The target is eukaryotic translation elongation factor 1 epsilon-1, isoform X1, from Zygoptera (damselflies), possibly a single domain of it.

Target sequence: MVLHDNLCERVGKWLNVKCEIISVKNHDVQLKCTQSGRTINGLMSIILHLSRQSPVPKALGASLVEEAEIRQWLEFALILFNLSNNGLVRRTMFKVLNEALSSRTFLVGNRITVADVMMYQTLHSYLMDMSYGEKEQLMHLGRWFNFIQGDKMVRQDNKLILIGRPL

Starting minibinder: MELPNAKDVALKALIAGFEEDPDSPDAEEKLEAEFERIARSFSGPDRESLKAAFRRALAEYRNR

Modelled complex:
């Protein structure tokens, strides 16, 4: 089972949409939607389709502008998720994300969206392996992550990650 | 306030990370391979938009 299937399943669970996910040989994820029998190729397209079908209010934001912003963050997350082992690129992307969150509670708008959920699921394994000192250098990212992981529907069966100072 | 271009910033980070790798005579080839691998996770118009953004970011990097 490929990592794309797991990410898609976790985001889909938050979106409260039931769809069968079919992995393909060349790492593309195919989704067969039980409502229409359609096959959708590519993780980005699948996430967007699930978001449009979701009963979660405003999962793709409150406006076309917010939806465009969400798509940018989903693309950022997908690039990060598919990076090979390149620590410099990853650290630079963490810094960008940290700076973006310096003035925001959520990635887009004033509510949780699929952008936050996708990003949380993408980052979890990386933050599990970070030291306290590394997390301290990313304080806005850490604040946001800690806030997001407090939502049980977003976190699911992931472990809570200690973000603050150990006491 | 200007919308952050998160995709464009991610692509610039990717390009800089490969092009600034010391003693890599094939950095451009490795960058192209990495980008093509990433692009397979996108499809249809999203893949074409990503490729266009990558070409633009790469051109800007080379002209800096």
């Amino acid at each position: 089972m490929v990592l794309h299937d797991n990410l898609c399943e976790r985001v889909g669970k938050w979106l409260n949409v039931k769809c069968e996910i079919i992995s393909v040989k060349n790492h593309d994820v195919q989704l067969k939607c039980t409502q229409s029998g359609r096959t959708i190729n590519g993780l980005m397209s699948i996430i967007l389709h699930l978001s449009r079908q979701s009963p979660v209010p405003k999962a793709l934001g409150a406006s076309l502008v917010e939806e465009a912003e969400i798509r940018q963050w989903l693309e950022f997350a997908l690039i990060l998720f598919n990076l090979s082992n390149n620590g410099l690129v990853r650290r630079t992307m963490f810094k960008v994300l940290n700076e973006a969150l310096s003035s925001r509670t959520f990635l887009v708008g004033n509510r949780i969206t699929v952008a936050d959920v996708m990003m949380y699921q993408t980052l979890h394994s990386y933050l599990m392996d970070m030291s306290y000192g590394e997390k301290e250098q990313l304080m806005h990212l850490g604040r946001w992550f800690n806030f997001i992981q407090g939502d049980k529907m977003v976190r699911q069966d992931n472990k809570l990650i200690l973000i603050g100072r150990p006491l | 306030m200007e919308l952050p271009n998160a995709k464009d910033v991610a692509l610039k980070a990717l390009i800089a990370g490969f092009e600034e790798d010391p003693d890599s005579p094939d950095a451009e080839e490795k960058l192209e391979a990495e980008f093509e691998r990433i692009a397979r996770s996108f499809s249809g118009p999203d893949r074409e938009s990503l490729k266009a953004a990558f070409r633009r970011a790469l051109a800007e990097y080379r002209n800096r």

All structures and binding effects here are computer predictions, not measurements.

## Variant 1: positions 13, 34 and 40

Do the binder swaps A13D, E34Q and R40H weaken predicted binding?

Result: Yes, greatly, so the starting design remains the current lead. Q34 gives up E34's hydrogen bonds to target S84 for one to the backbone of target N82, and H40 settles against target H27. D13 puts a charge against target T92, while binder A6 and A10 lose packing on target Q72, W73 and F76. The loosening of that first helix may be the main cost.

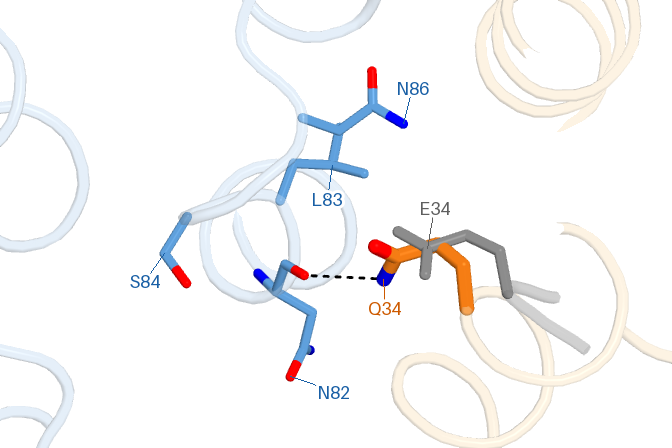
E34Q is shown near target N82, L83 and S84, with the old side chain gray, the new one orange and target residues blue. Only one of the repeated predictions is pictured each time, with dashes for its possible hydrogen bonds; a bond that most other predictions lack is treated as absent in the text.

## Variant 2: positions 7, 18 and 42

Would K7F, F18E and F42H help or hurt the modelled interaction?

Result: Hurt, badly. No reliable bound structure emerges, so only the old contacts offer clues. Phenylalanine cannot reproduce K7's salt bridge to target E75, and histidine is a more polar substitute for F42 against target L78 and I79. F18 only grazes the target in the current lead.

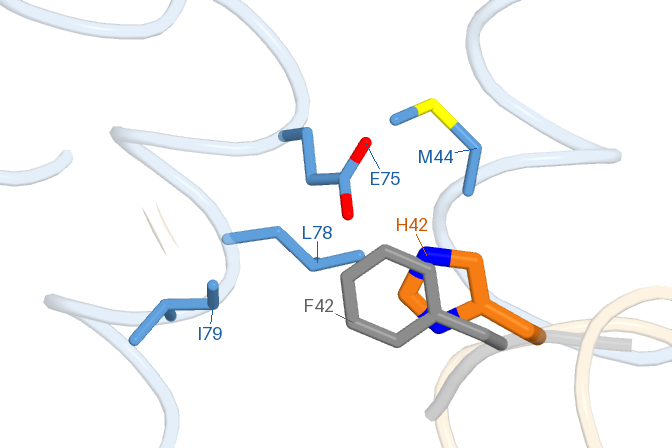
F42H is shown with target M44, E75, L78 and I79.

## Variant 3: positions 6, 9 and 45

What is the expected binding outcome of A6P, V9A and P45E?

Result: Probably improved binding, and this becomes the current lead. Like the alanine it replaces, P6 rests on target Q72, W73 and F76, and the smaller A9 still reaches target V96. Position 45 has no lasting target contact either way. The contacts do not explain the gain, though proline may stiffen the start of the first helix and suit the aromatic surface beneath it.

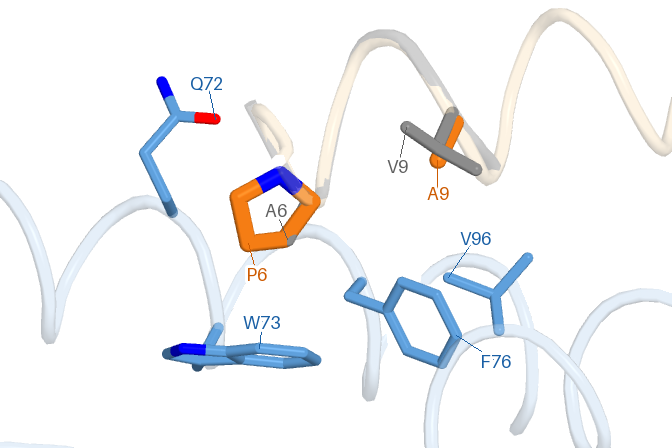
A6P and V9A are shown with target Q72, W73, F76 and V96.

## Variant 4: positions 7 and 41

Which direction does predicted binding move with K7R and S41D?

Result: It stays about flat, and the current lead stands. R7 preserves the lysine's positive charge, its salt bridge to target E75 and its backbone hydrogen bond to target Q72. D41 keeps the serine's hydrogen bonds to target N82 and the backbone of L43 and M44, and also reaches target H4, with no evident net benefit.

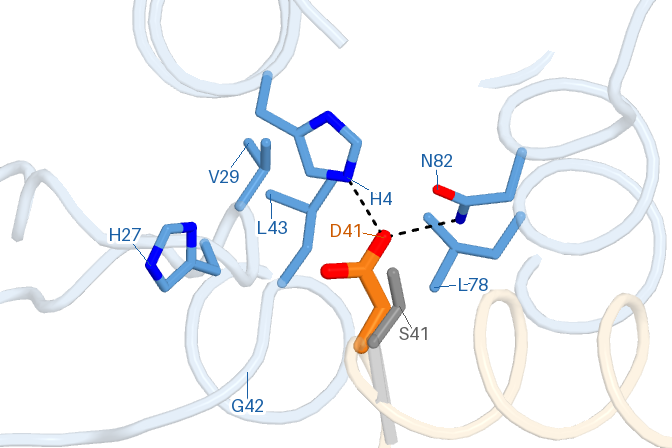
S41D is shown with target H4, L43 and N82.

## Variant 5: positions 7, 37 and 61

Are K7R, R37K and Y61E predicted to hurt or help binding?

Result: Neither, so none is kept. R7 again pairs with target E75. K37 still touches target H27 and bonds to the backbone of target N82, while exchanging a hydrogen bond to H27 for one to target S84. Either long, basic side chain seems to serve here. Position 61, in the third helix, holds no steady contact.

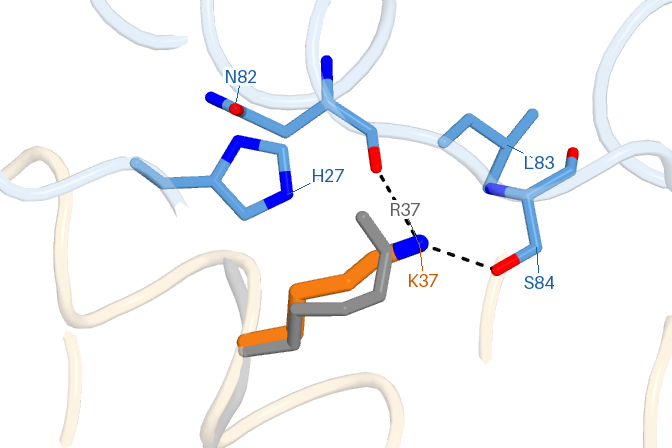
R37K is shown with target H27, N82, L83 and S84.

## Variant 6: positions 3, 40 and 42

Do L3D, R40L and F42A give the target a stronger predicted partner than the current lead?

Result: No, a weaker one. The ring of loop residue F42 lies against target M44, E75 and L78, whereas alanine only brushes G42 and M44. That lost packing is the likeliest cause, since L3 and R40 make only glancing contacts to begin with.

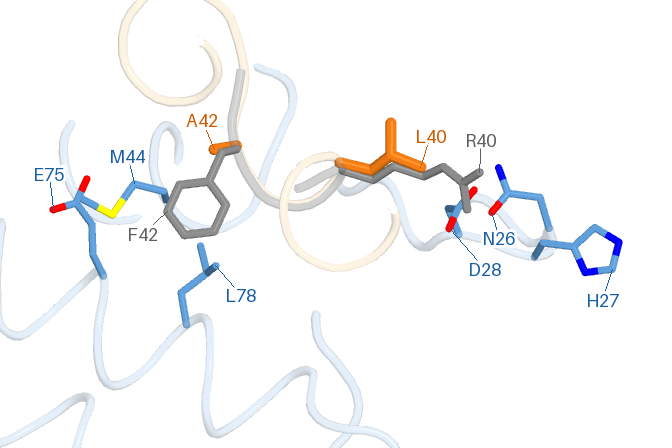
F42A and R40L are shown with target D28, M44, E75 and L78.

## Variant 7: positions 18, 41 and 43

Do F18M, S41D and S43G make this a weaker binder in the model?

Result: No, binding is about unchanged, and the current lead stays. M18 loses the phenylalanine's contact with target V89, and G43 loses the serine's hydrogen bonds to target N41 and S45. D41 again adds a bond to target H4. Either these contacts matter little or the gains and losses cancel.

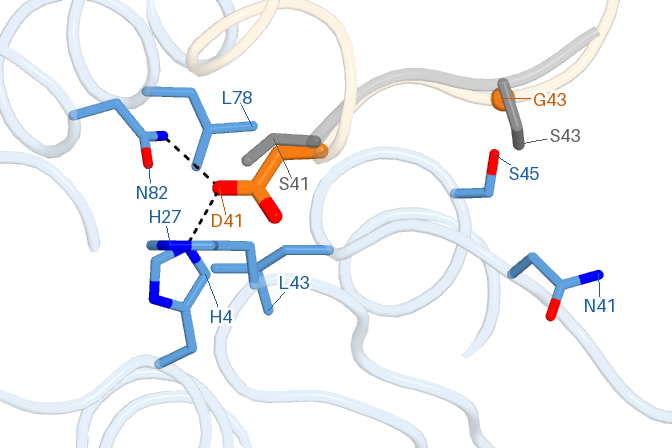
S41D and S43G are shown with target H4, N41, S45 and N82.

## Variant 8: positions 3, 16 and 29

Would L3S, A16R and E29R help or hurt predicted binding?

Result: Neither, really, and they are not carried forward. L3 only skims target E69 and R104, and none of the new side chains engages the target steadily. This probably explains why even the charge reversal at binder position 29 is tolerated.

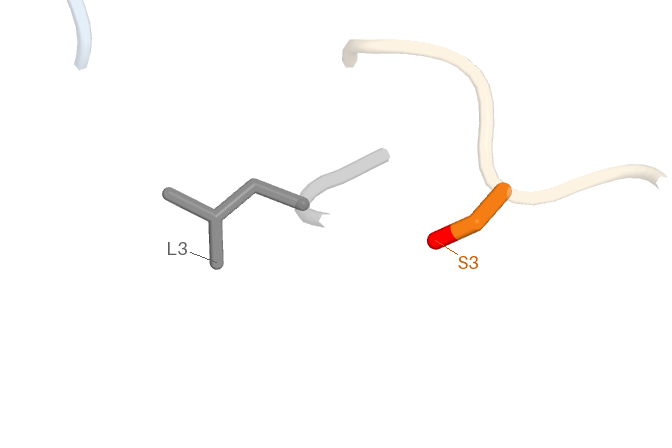
L3S is shown with the old binder laid onto the new pose and no target residue close enough to draw.

## Variant 9: positions 7, 9 and 45

What binding outcome is expected from K7A, A9V and E45P?

Result: Probably diminished binding. A7 still touches target E75, but the salt bridge and the backbone hydrogen bond to target Q72 are gone. V9 still meets target V96, and P45 has no firm contact. The missing charge is a plausible cause, but the other swaps undo part of variant 3 and could share the blame.

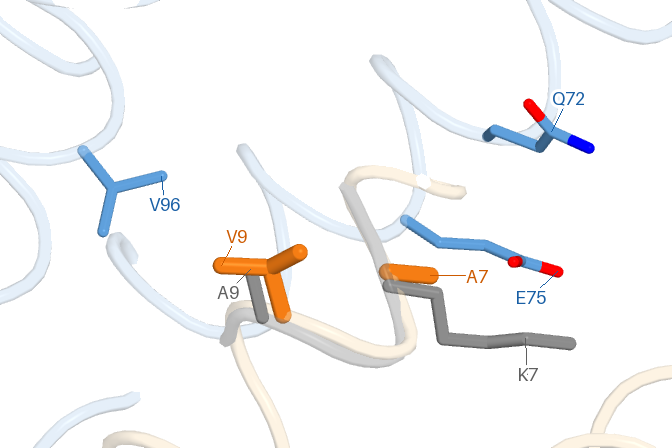
K7A and A9V are shown with target Q72, E75 and V96.

## Variant 10: positions 7, 13 and 37

Which way does computed binding move with K7Y, A13E and R37P?

Result: Steeply downward. The complex cannot be modelled with confidence, and each swap is suspect. Tyrosine removes the charge facing target E75, and glutamate adds bulk and charge beside target T92. Proline may distort the second helix and cannot replace R37's hydrogen bonds to target H27 and N82.

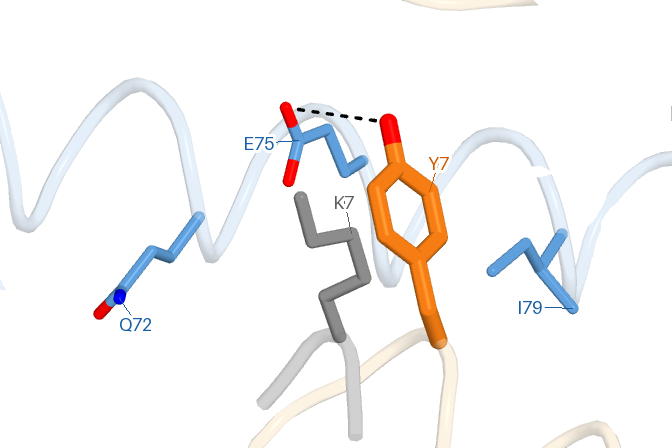
K7Y is shown with target Q72, E75 and I79.

## Variant 11: positions 17 and 40

Are G17S and R40M expected to hurt or help binding?

Result: They hurt. S17 presses on target L88 and V89, which glycine only grazes, so closer contact is not always better. A hydroxyl may sit poorly against those nonpolar side chains. Alternatively, M40 may cost a loose attraction between the arginine and target D28.

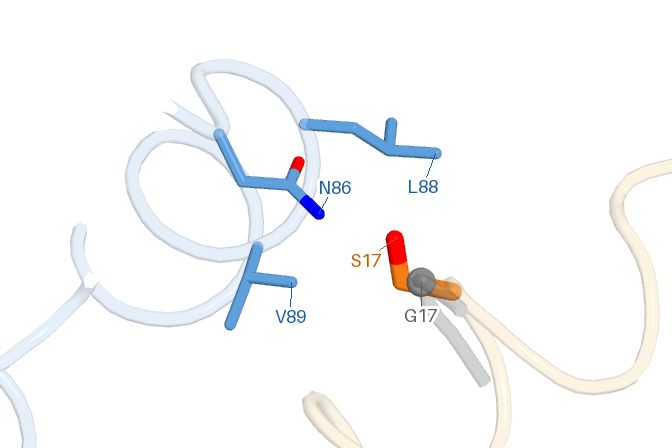
G17S is shown with target N86, L88 and V89.

## Variant 12: positions 7, 17 and 38

Do K7H, G17M and I38V yield a stronger predicted partner for the target?

Result: No, a far weaker one. The mostly neutral H7 offers target E75 a hydrogen bond in place of a salt bridge and loses the backbone bond to target Q72. The shorter V38 keeps target I79 but loses N82. M17 gains no real packing, and binder A10 and F18 slip off target M93 and V89, suggesting a disturbed first helix.

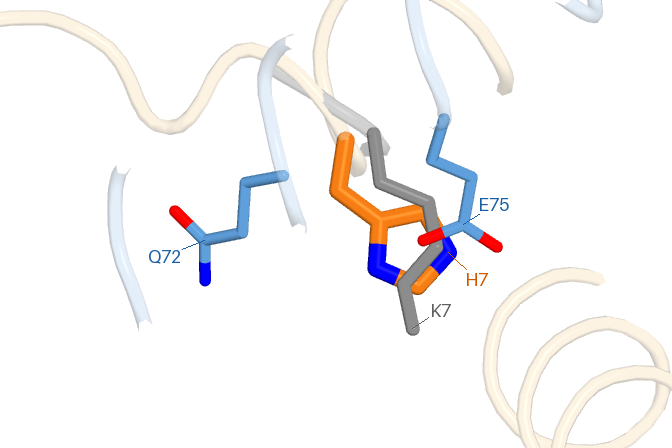
K7H is shown with target Q72 and E75.

## Variant 13: positions 9 and 10

Do A9Q and A10I weaken the modelled binding?

Result: Yes, severely. Q9 scarcely meets target V96, and I10 keeps target F76 and M93 but loses I79. Nearby, binder P6 leaves target Q72 and W73, and K7 loses its backbone bond to Q72. The larger side chains probably prop the helix away from a surface that alanines fit closely.

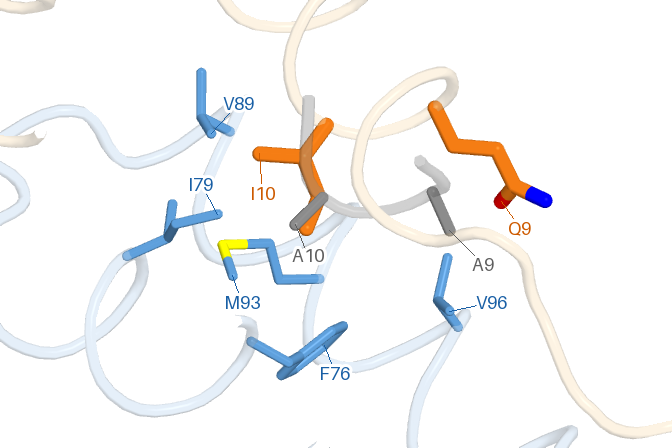
A9Q and A10I are shown with target F76, I79, M93 and V96.

## Variant 14: positions 5 and 34

Would N5T and E34N help or hurt the predicted interaction?

Result: Help, making this the current lead. T5 packs against and hydrogen-bonds to target Q72, which N5 hardly reaches. N34 keeps the glutamate's bonds to target S84, adds one to the backbone of target N82 and touches target L83. A short amide can both donate and accept hydrogen bonds, which may suit this stretch of backbone. Either swap could account for the gain.

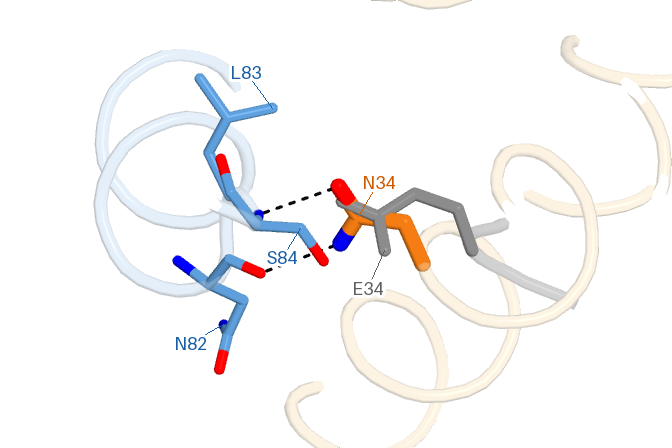
E34N is shown with target N82, L83 and S84.

## Variant 15: positions 13, 21 and 38

What is the expected effect on binding of A13R, D21N and I38Y?

Result: Probably much diminished binding, with no dependable complex to inspect. In the current lead, A13 lies against target T92 and I38 against target I79 and N82, so larger residues may crowd either site. D21 has no regular target contact and is a less likely cause.

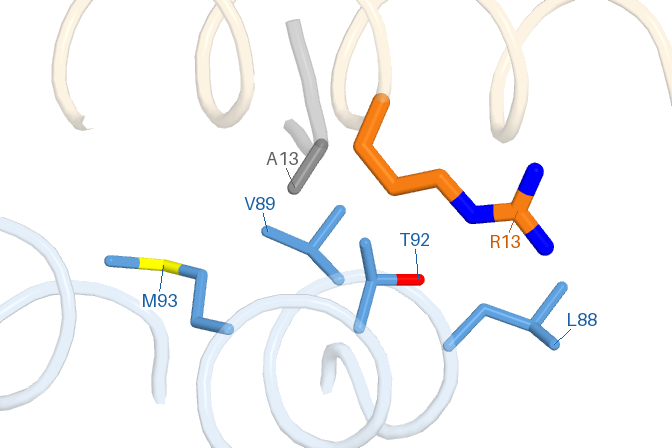
A13R is shown with target L88, V89, T92 and M93.

## Variant 16: positions 7, 13 and 50

Where does predicted binding go with K7R, A13Y and L50Y?

Result: Sharply downward, so the current lead holds. R7 retains its usual contacts, and position 50 stays marginal to the interface. Y13 spreads over target T92 and V96, while binder A9, L14 and F18 lose target V96, V89 and N86, respectively. The ring probably wedges the helix outward, although Y50 could also upset the binder's fold.

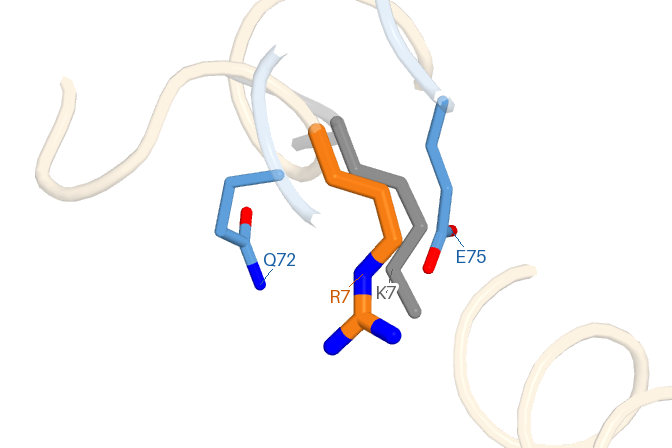
K7R is shown with target Q72 and E75.

## What the predictions favor

The best design overall is variant 14, which carries N5T, A6P, V9A, E34N and P45E.

Final sequence: MELPTPKDAALKALIAGFEEDPDSPDAEEKLEANFERIARSFSGEDRESLKAAFRRALAEYRNR

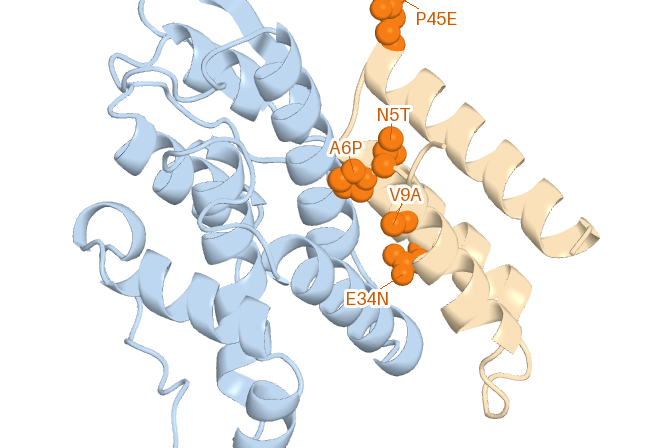
The final complex shows the target in pale blue, the binder in pale orange and side chains that differ from the start as orange spheres.

The predictions favor a first helix that lies close to the target. P6 rests on target Q72, W73 and F76, alanines at 9, 10 and 13 face target V96, F76 and T92, and L11 and L14 cover target I79 and V89. Position 7 appears to need lysine or arginine for target E75, and threonine at 5 supplies a hydrogen bond to target Q72.

Along the second helix and the following loop, the favored pattern is asparagine at 34 for target N82 and S84, a basic residue at 37, and serine or aspartate at 41 for N82. Binder I38 and F42 provide nonpolar packing on target I79, M44 and L78. In the third helix, D46 and R47 pair with target R71 and D28, though neither is tested.

The predictions argue against removing the charge at 7, enlarging 10, 13 or 17, and replacing I38 or F42. Because the swaps always come in groups, each of these preferences is an inference.